The binder covered a largely helical surface of a TetR family transcriptional regulator from Anaerolinea, where aromatic and aliphatic side chains formed a nonpolar patch bordered by polar and charged residues. The binder itself was a 65-residue minibinder.

Target sequence: MRQRILREATRQFVERGFDGVSIRDLAEACQVTNAALYYHFPDKEHLFLEILEQGLENFTRILRNAREKYPASTQDCLKEFILGIFTQVPPESRGVMRLATQEMEKLSPGLREKFKEIYAKEFLHPLEEILREGQARGEVRPLPSNLLVWAFLGIFYPFLASESHPNFSADTPEILLSIFWKGIQP

Starting binder sequence: SAREELLEYARILKEIFDKYSDDLDDEELRELLLSSVYFAYKFFFGDDKDALEEAKEIVKEVLNE

Backbone model:
Amino acid sequence: MRQRILREATRQFVERGFDGVSIRDLAEACQVTNAALYYHFPDKEHLFLEILEQGLENFTRILRNAREKYPASTQDCLKEFILGIFTQVPPESRGVMRLATQEMEKLSPGLREKFKEIYAKEFLHPLEEILREGQARGEVRPLPSNLLVWAFLGIFYPFLASESHPNFSADTPEILLSIFWKGIQP
Amino acid sequence: SAREELLEYARILKEIFDKYSDDLDDEELRELLLSSVYFAYKFFFGDDKDALEEAKEIVKEVLNE
């Protein structure tokens, strides 16, 4: 029951945003009572936060595995990460981290800051380390590594919920990596 | 400053997109830049009432240089 609620809520939040989802509509879609939903999730904010945390866990797991597989090649590591997102994360879940960026302000300040700290520590910092290691190996230009992280995400994130983008195709993940890599190599 | 970092970020994105973008018209490039700069602004400064207008000003500066 809990996982079915999370899958349906993820789909609705990605589609409609935070304000567009109601507990009643979600309970109806899951064929459960409002009371059953509140038993698992005390309010919409905590449900939303858990969806964001699961989305982050998907990304951090895939990045960690890519880093372990290609510890000496920044290009291969980033390629493995991008392809891992598109092969291992269900389509309905791929848009969660883009949603996080757009709707994080709907969280209370305390929860928002907590999520931002975890996001930085578990995803942004490791990604920056991969880029800095590439700089140390001569693979990557000596640009500010924090800006390289944001360039990577800025190229990649708009295509995560990709069905609506006019230029999306099955080759889009590899094309996006090629664009980024051409921009940052020496 | 944070605004200067966002300007540098936007210039890097434009350079990257320009290298790829034989298939992007000027409006598509502007929309991609705005989306990416707005994404970065919201993460660093929050989605305040001026966020979109600040991102538009940064994109204007990058494209008109």

All structures here were predicted, and every verdict on binding was computed from their interfaces rather than measured.

At the outset, the binder's first helix laid Tyr9, Ile12, Leu13 and Ile16 across target residues including Leu147, Trp150, Ala151 and Ile179. From its second helix, Ser36 hydrogen-bonded to the backbone of target Gly154, while Phe39 and Phe43 reached target Tyr157 and Tyr119, respectively. Each step altered the current lead, meaning the best binder up to that point.

The first step, Ile16Phe, left predicted affinity about the same. The ring kept target Phe180 and Gly183 as neighbours but exchanged Ile155 and Ile179 for Leu143 and Ile184. This looked like an even trade of nonpolar contacts, and the starting design remained the current lead.

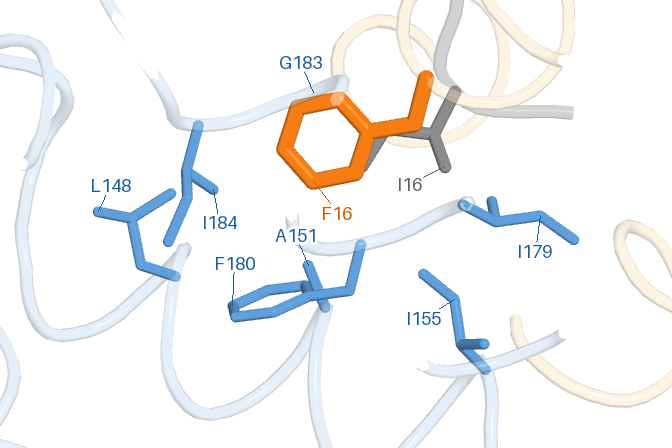
Ile16Phe, with the old side chain in gray, the new one in orange, and target residues including Ile155, Phe180 and Ile184 in blue. Dashes in these pictures mark polar contacts in a single prediction; a bond that most other predictions lack is treated as absent in the text.

With Leu13Lys, the binder was predicted to bind more weakly. Leucine had rested against target Ala151, whereas the lysine could not be placed reliably. A charge was probably unwelcome in such nonpolar surroundings, and leucine stayed.

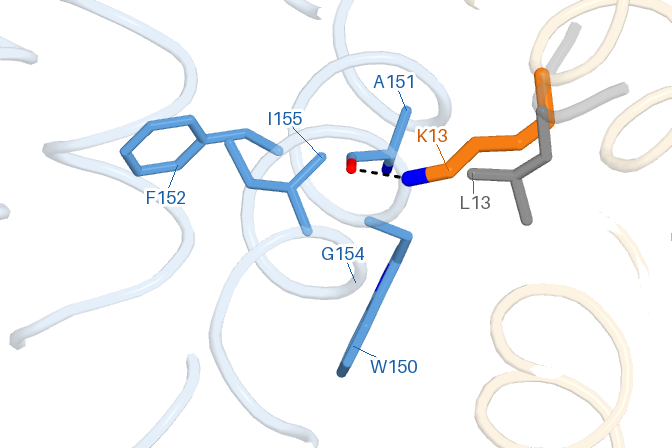
Leu13Lys beside target Trp150, Ala151 and Ile155.

Glu8Met and Phe44Tyr together had no appreciable predicted effect and were dropped. Methionine touched target Leu147 as glutamate had. On the second helix, tyrosine gained packing and a hydrogen bond with target Trp150 where phenylalanine had lacked a stable partner, yet the pair showed no net benefit.

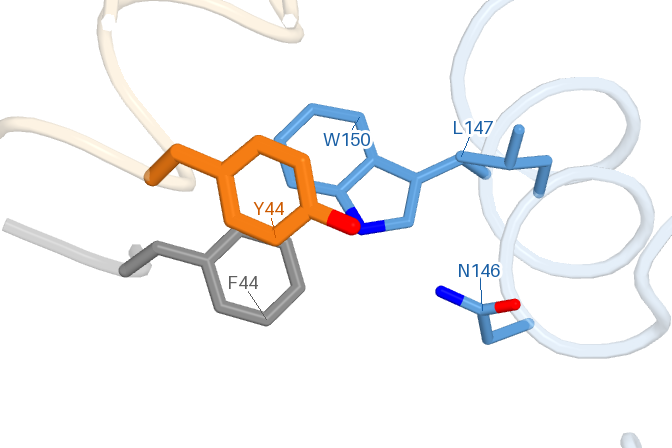
Phe44Tyr near target Asn146, Leu147 and Trp150.

Lys19Arg, at the end of the first helix, was predicted to boost binding and entered the current lead. Lysine had only grazed target Lys182 and Gly183. Arginine lay against both and hydrogen-bonded to the backbone of target Lys182 and Gln185, while binder Phe43 picked up target Thr101. The guanidinium group is a good donor to backbone carbonyls, which in this design may have outweighed its closeness to the like-charged target Arg141.

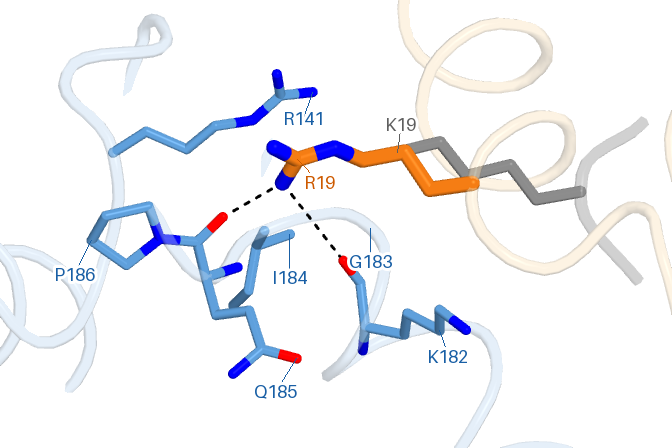
Lys19Arg among target Arg141, Lys182, Gly183 and Gln185.

Predicted affinity hardly moved with Lys49Glu, which was not kept. Neither side chain at this loop position engaged the target consistently, so the charge reversal presumably had little to act on.

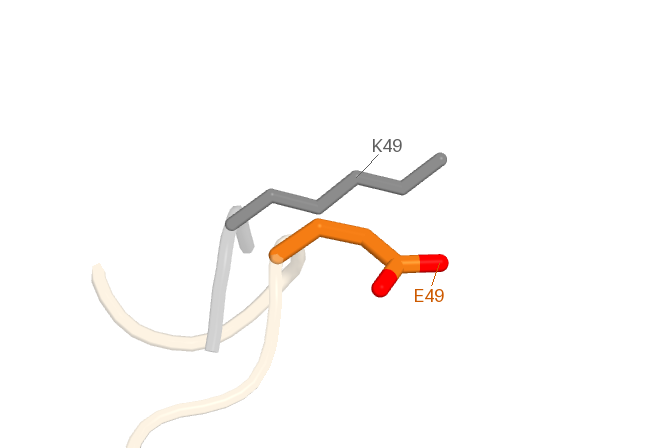
Lys49Glu, with no target residue close enough to draw.

Leu32Arg, on the second helix, was expected to enhance affinity and was carried forward. Leucine had scarcely reached target Phe159 and Ile179; arginine leaned on target Phe168 and formed a salt bridge with Asp171. Its length and positive charge seemed well matched to this loop. Elsewhere, binder Glu5 acquired a hydrogen bond to target Asn146.

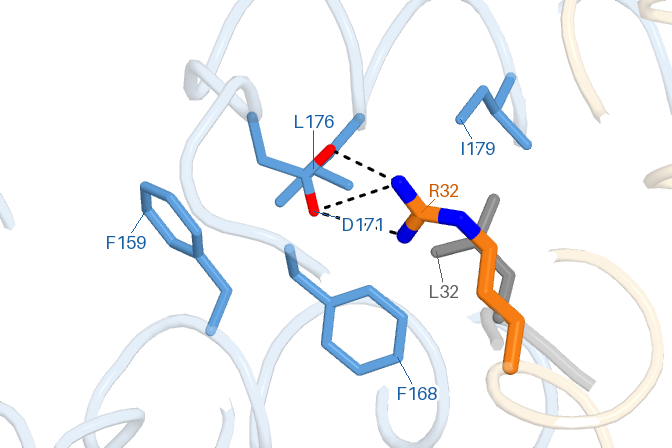
Leu32Arg with target Phe159, Phe168, Asp171 and Ile179.

After Tyr20Arg, predicted affinity was far lower, so tyrosine stayed. From the loop following the first helix, its ring had covered target Ser178, Ile179 and Lys182, but arginine held only Ile179. Binder Glu5 also lost its bond to target Asn146. A flexible cation was probably a poor substitute for a broad ring, especially beside a target lysine.

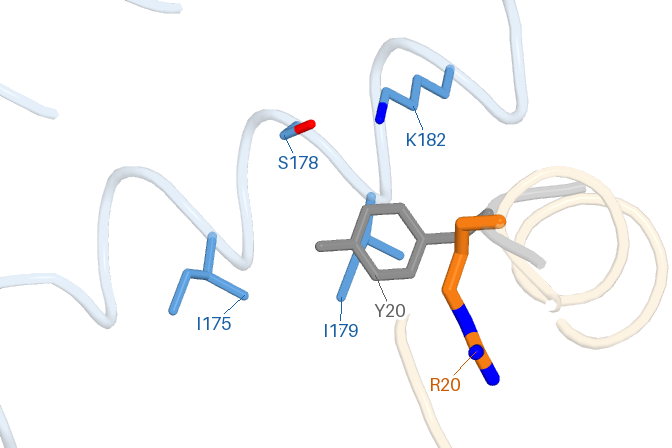
Tyr20Arg next to target Ser178, Ile179 and Lys182.

The next step paired Tyr9Phe with Ala40Ile; the predicted effect was positive, and both joined the current lead. Phenylalanine stayed against target Trp150 and Ala151 but gave up tyrosine's hydrogen bond to the Trp150 backbone. Isoleucine reached the same tryptophan, where alanine had made no lasting contact, and so did binder Glu5 and Phe45. Fuller burial of the indole was a plausible cause, though neither change was tested alone.

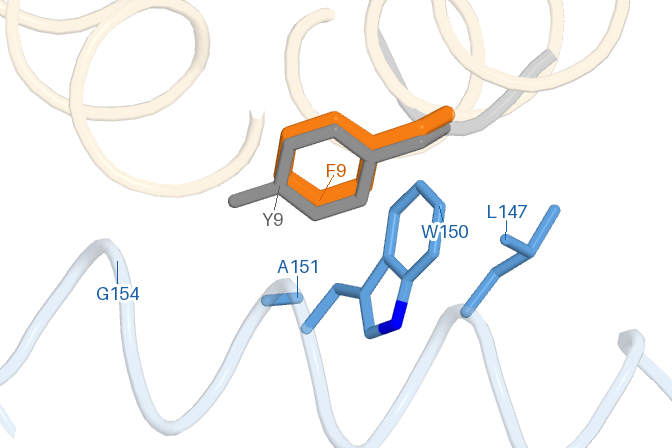
Tyr9Phe alongside target Leu147, Trp150 and Ala151.

Phe45Gln was predicted to diminish binding and was set aside. This second-helix position lost its contact with target Trp150, and binder Phe17 and Phe44 came away from target Ile155 and Leu124, respectively. The ring may have supported neighbouring side chains in a way the polar amide could not.

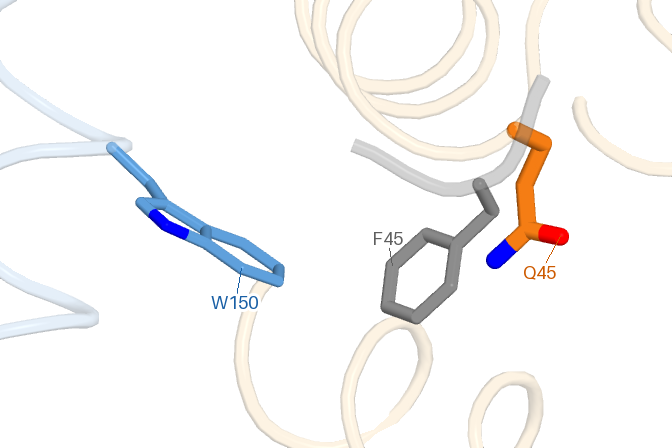
Phe45Gln and target Trp150.

Glu8Ile was expected to reduce affinity, leaving the current lead unchanged. Glutamate had lain along target Leu147, which isoleucine only brushed, and binder Phe45 lost target Trp150. Since methionine had preserved the Leu147 contact, reach or the absence of branching near the backbone seemed more important here than hydrophobicity.

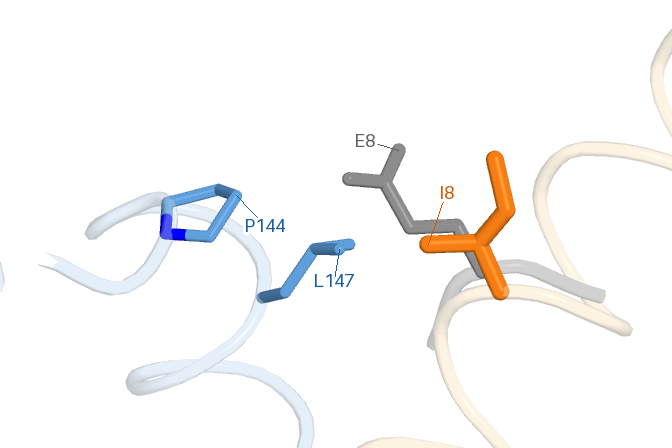
Glu8Ile beside target Pro144 and Leu147.

A design combining Leu6Phe, Glu15Ser, Phe39His and Phe44Ile was predicted to bind more tightly and became the current lead. Binder Phe6 and Ile44 touched target Trp150 as their predecessors had, although Phe45 no longer did. At position 15, a salt bridge to target Arg141 became a hydrogen bond. Histidine stayed against target Arg98 and Tyr157, exchanged Leu153 for Pro158, and hydrogen-bonded to Thr101 and Gln102. A polar ring plausibly suited that partly polar site, but the gain could not be assigned to any one change.

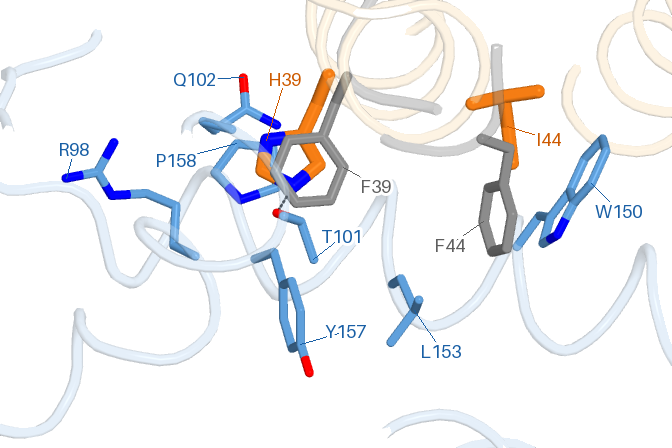
Phe39His and Phe44Ile with target residues including Thr101, Gln102, Trp150 and Tyr157.

For Leu13Tyr with Arg32Gly, the predicted effect was strongly negative, and neither was retained. Tyrosine kept leucine's contacts with target Ala151 and Ile155 and added Gly154, while glycine gave up target Phe168 and the salt bridge to Asp171. That loss, glycine's tendency to loosen helices, or crowding by the tyrosine could each have contributed.

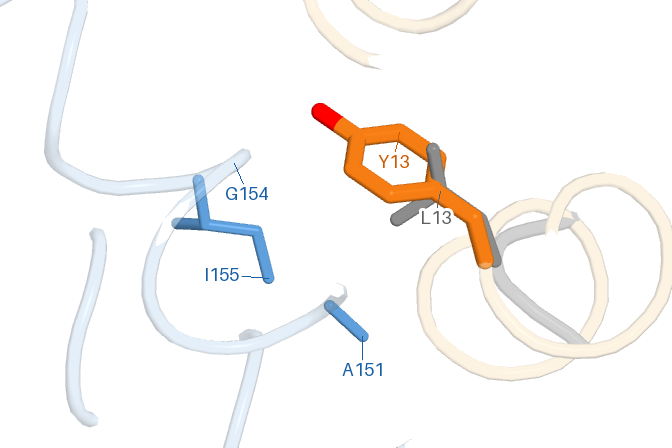
Leu13Tyr near target Ala151, Gly154 and Ile155.

Glu31Phe, on the second helix, was predicted to bind about as well as the current lead and was not adopted. A hydrogen bond to target Asn167 gave way to ring contact with target Phe168, apparently a fair exchange.

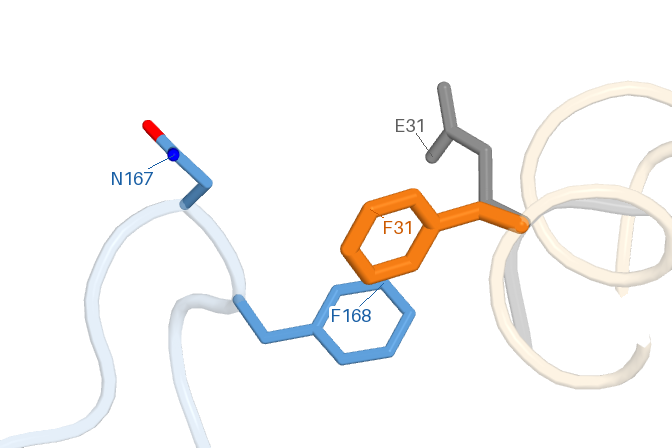
Glu31Phe beside target Asn167 and Phe168.

Together, Glu5Val and Phe43Ile were predicted to diminish binding sharply, and both were discarded. Valine still touched target Trp150 but lost Leu147 and the bond to Asn146. Isoleucine kept target Thr101 and found Tyr157, but left Met104, Tyr119 and Leu124, and binder His39 lost its bond to target Thr101. Both replacements may have been too short, though their shares of the damage could not be separated.

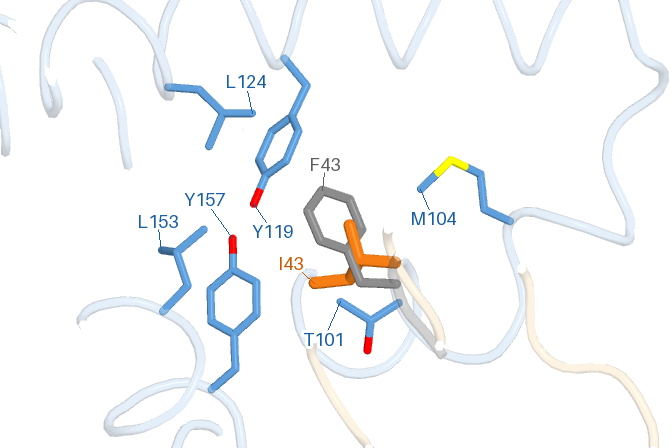
Phe43Ile among target Thr101, Met104, Tyr119, Leu124 and Tyr157.

Glu5Trp alone gave lower predicted affinity, so glutamate remained. The indole preserved contact with target Leu147 and Trp150 but not the hydrogen bond to Asn146. Along the same helix, binder Phe6, Phe9 and Ser15 lost contacts as well. Both replacements at position 5 had thus removed the Asn146 bond, suggesting that a polar tip was useful there.

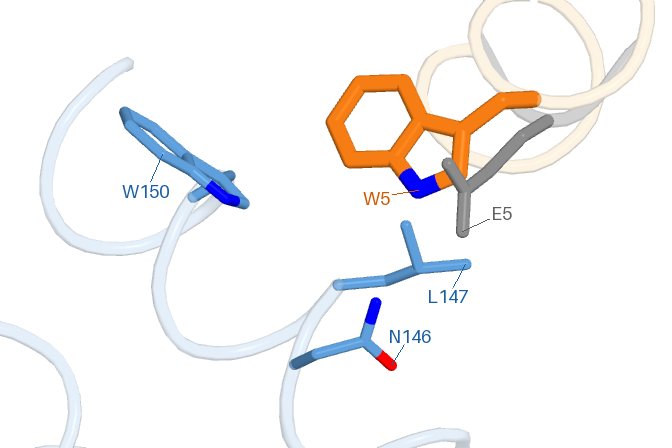
Glu5Trp with target Asn146, Leu147 and Trp150.

With Glu8Leu, Phe9His, Arg32Asn and Ile40Phe, the binder was predicted to bind far more weakly, and the current lead stood. Leucine maintained contact with target Leu147, whereas histidine lost it. Asparagine reached neither target Phe168 nor Asp171. Phenylalanine stayed on target Trp150 but shifted from Leu153 and Gly154 to Leu147, and binder Ser36 lost its bond to the target backbone. The missing salt bridge was again a suspect, but so were the added polarity at position 9 and bulk at 40.

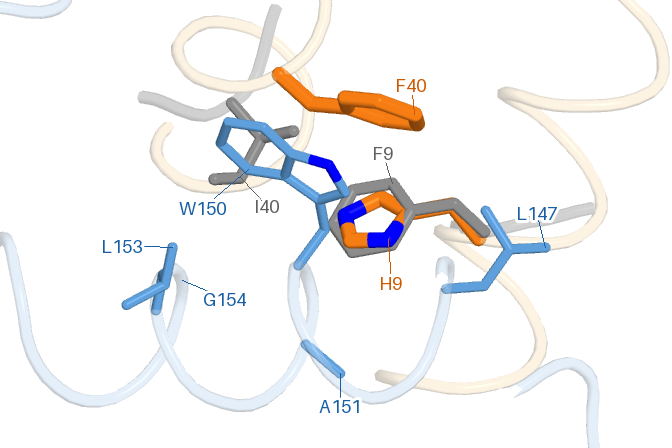
Phe9His and Ile40Phe around target Leu147, Trp150, Leu153 and Gly154.

Arg19Asn was essentially neutral for predicted affinity and was not taken up. Asparagine only skimmed the surface, giving up arginine's hydrogen bonds to the backbone of target Gln185 and Pro186. Relief of repulsion from target Arg141 may have compensated, but the contacts did not fully explain why arginine had helped earlier and was now dispensable.

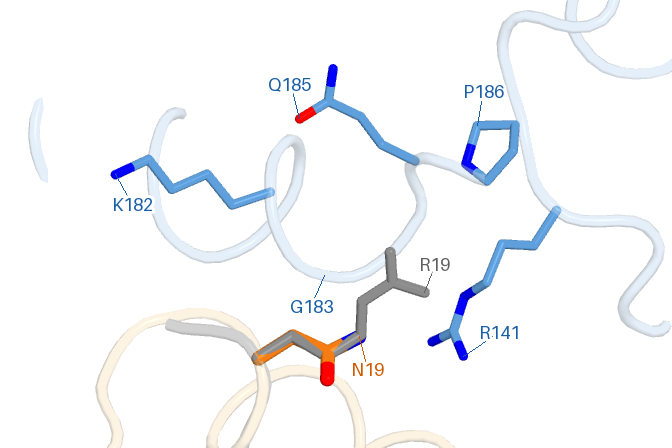
Arg19Asn near target Arg141, Gly183, Gln185 and Pro186.

The best design overall carried Leu6Phe, Tyr9Phe, Glu15Ser, Lys19Arg, Leu32Arg, Phe39His, Ala40Ile and Phe44Ile. It was predicted to bind far more tightly than the starting design, with a confidently modelled interface.

Final binder sequence: SAREEFLEFARILKSIFDRYSDDLDDEELRERLLSSVYHIYKFIFGDDKDALEEAKEIVKEVLNE

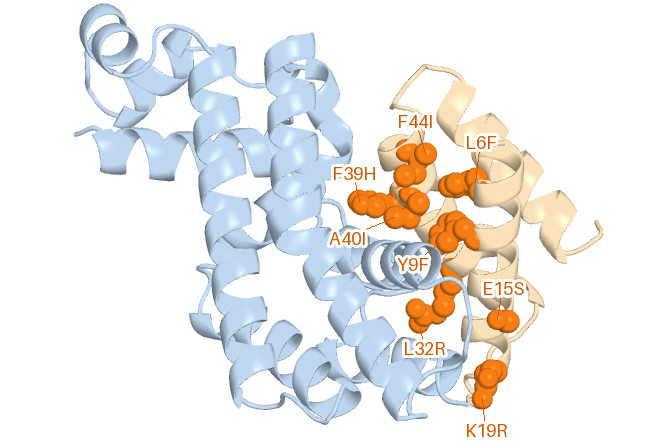
The whole final complex, with the target in pale blue, the binder in pale orange, and side chains that differ from the start as orange spheres.

The predictions favored a binder that surrounded target Leu147, Trp150 and Ala151 with nonpolar side chains, supplied here by positions 6, 9, 12, 13, 40 and 44, with Phe45 in apparent support. They also favored aromatic rings at binder position 20, over target Ile179, and probably at 43, against target Met104, Tyr119 and Leu124. Around this core, the preferred partners were polar: arginine at 32 for target Asp171, glutamate at 5 for target Asn146 and, less certainly, histidine at 39 for target Thr101 and Gln102. Binder positions 16, 31 and 49 tolerated the replacements tried, and at 19 arginine outperformed lysine but was later matched by asparagine. The changes to avoid, by these predictions, were a positive charge at 13 or 20, isoleucine at 8, tryptophan at 5 and glutamine at 45, along with shorter side chains at 32 or 43, although those were only seen in combination with other changes.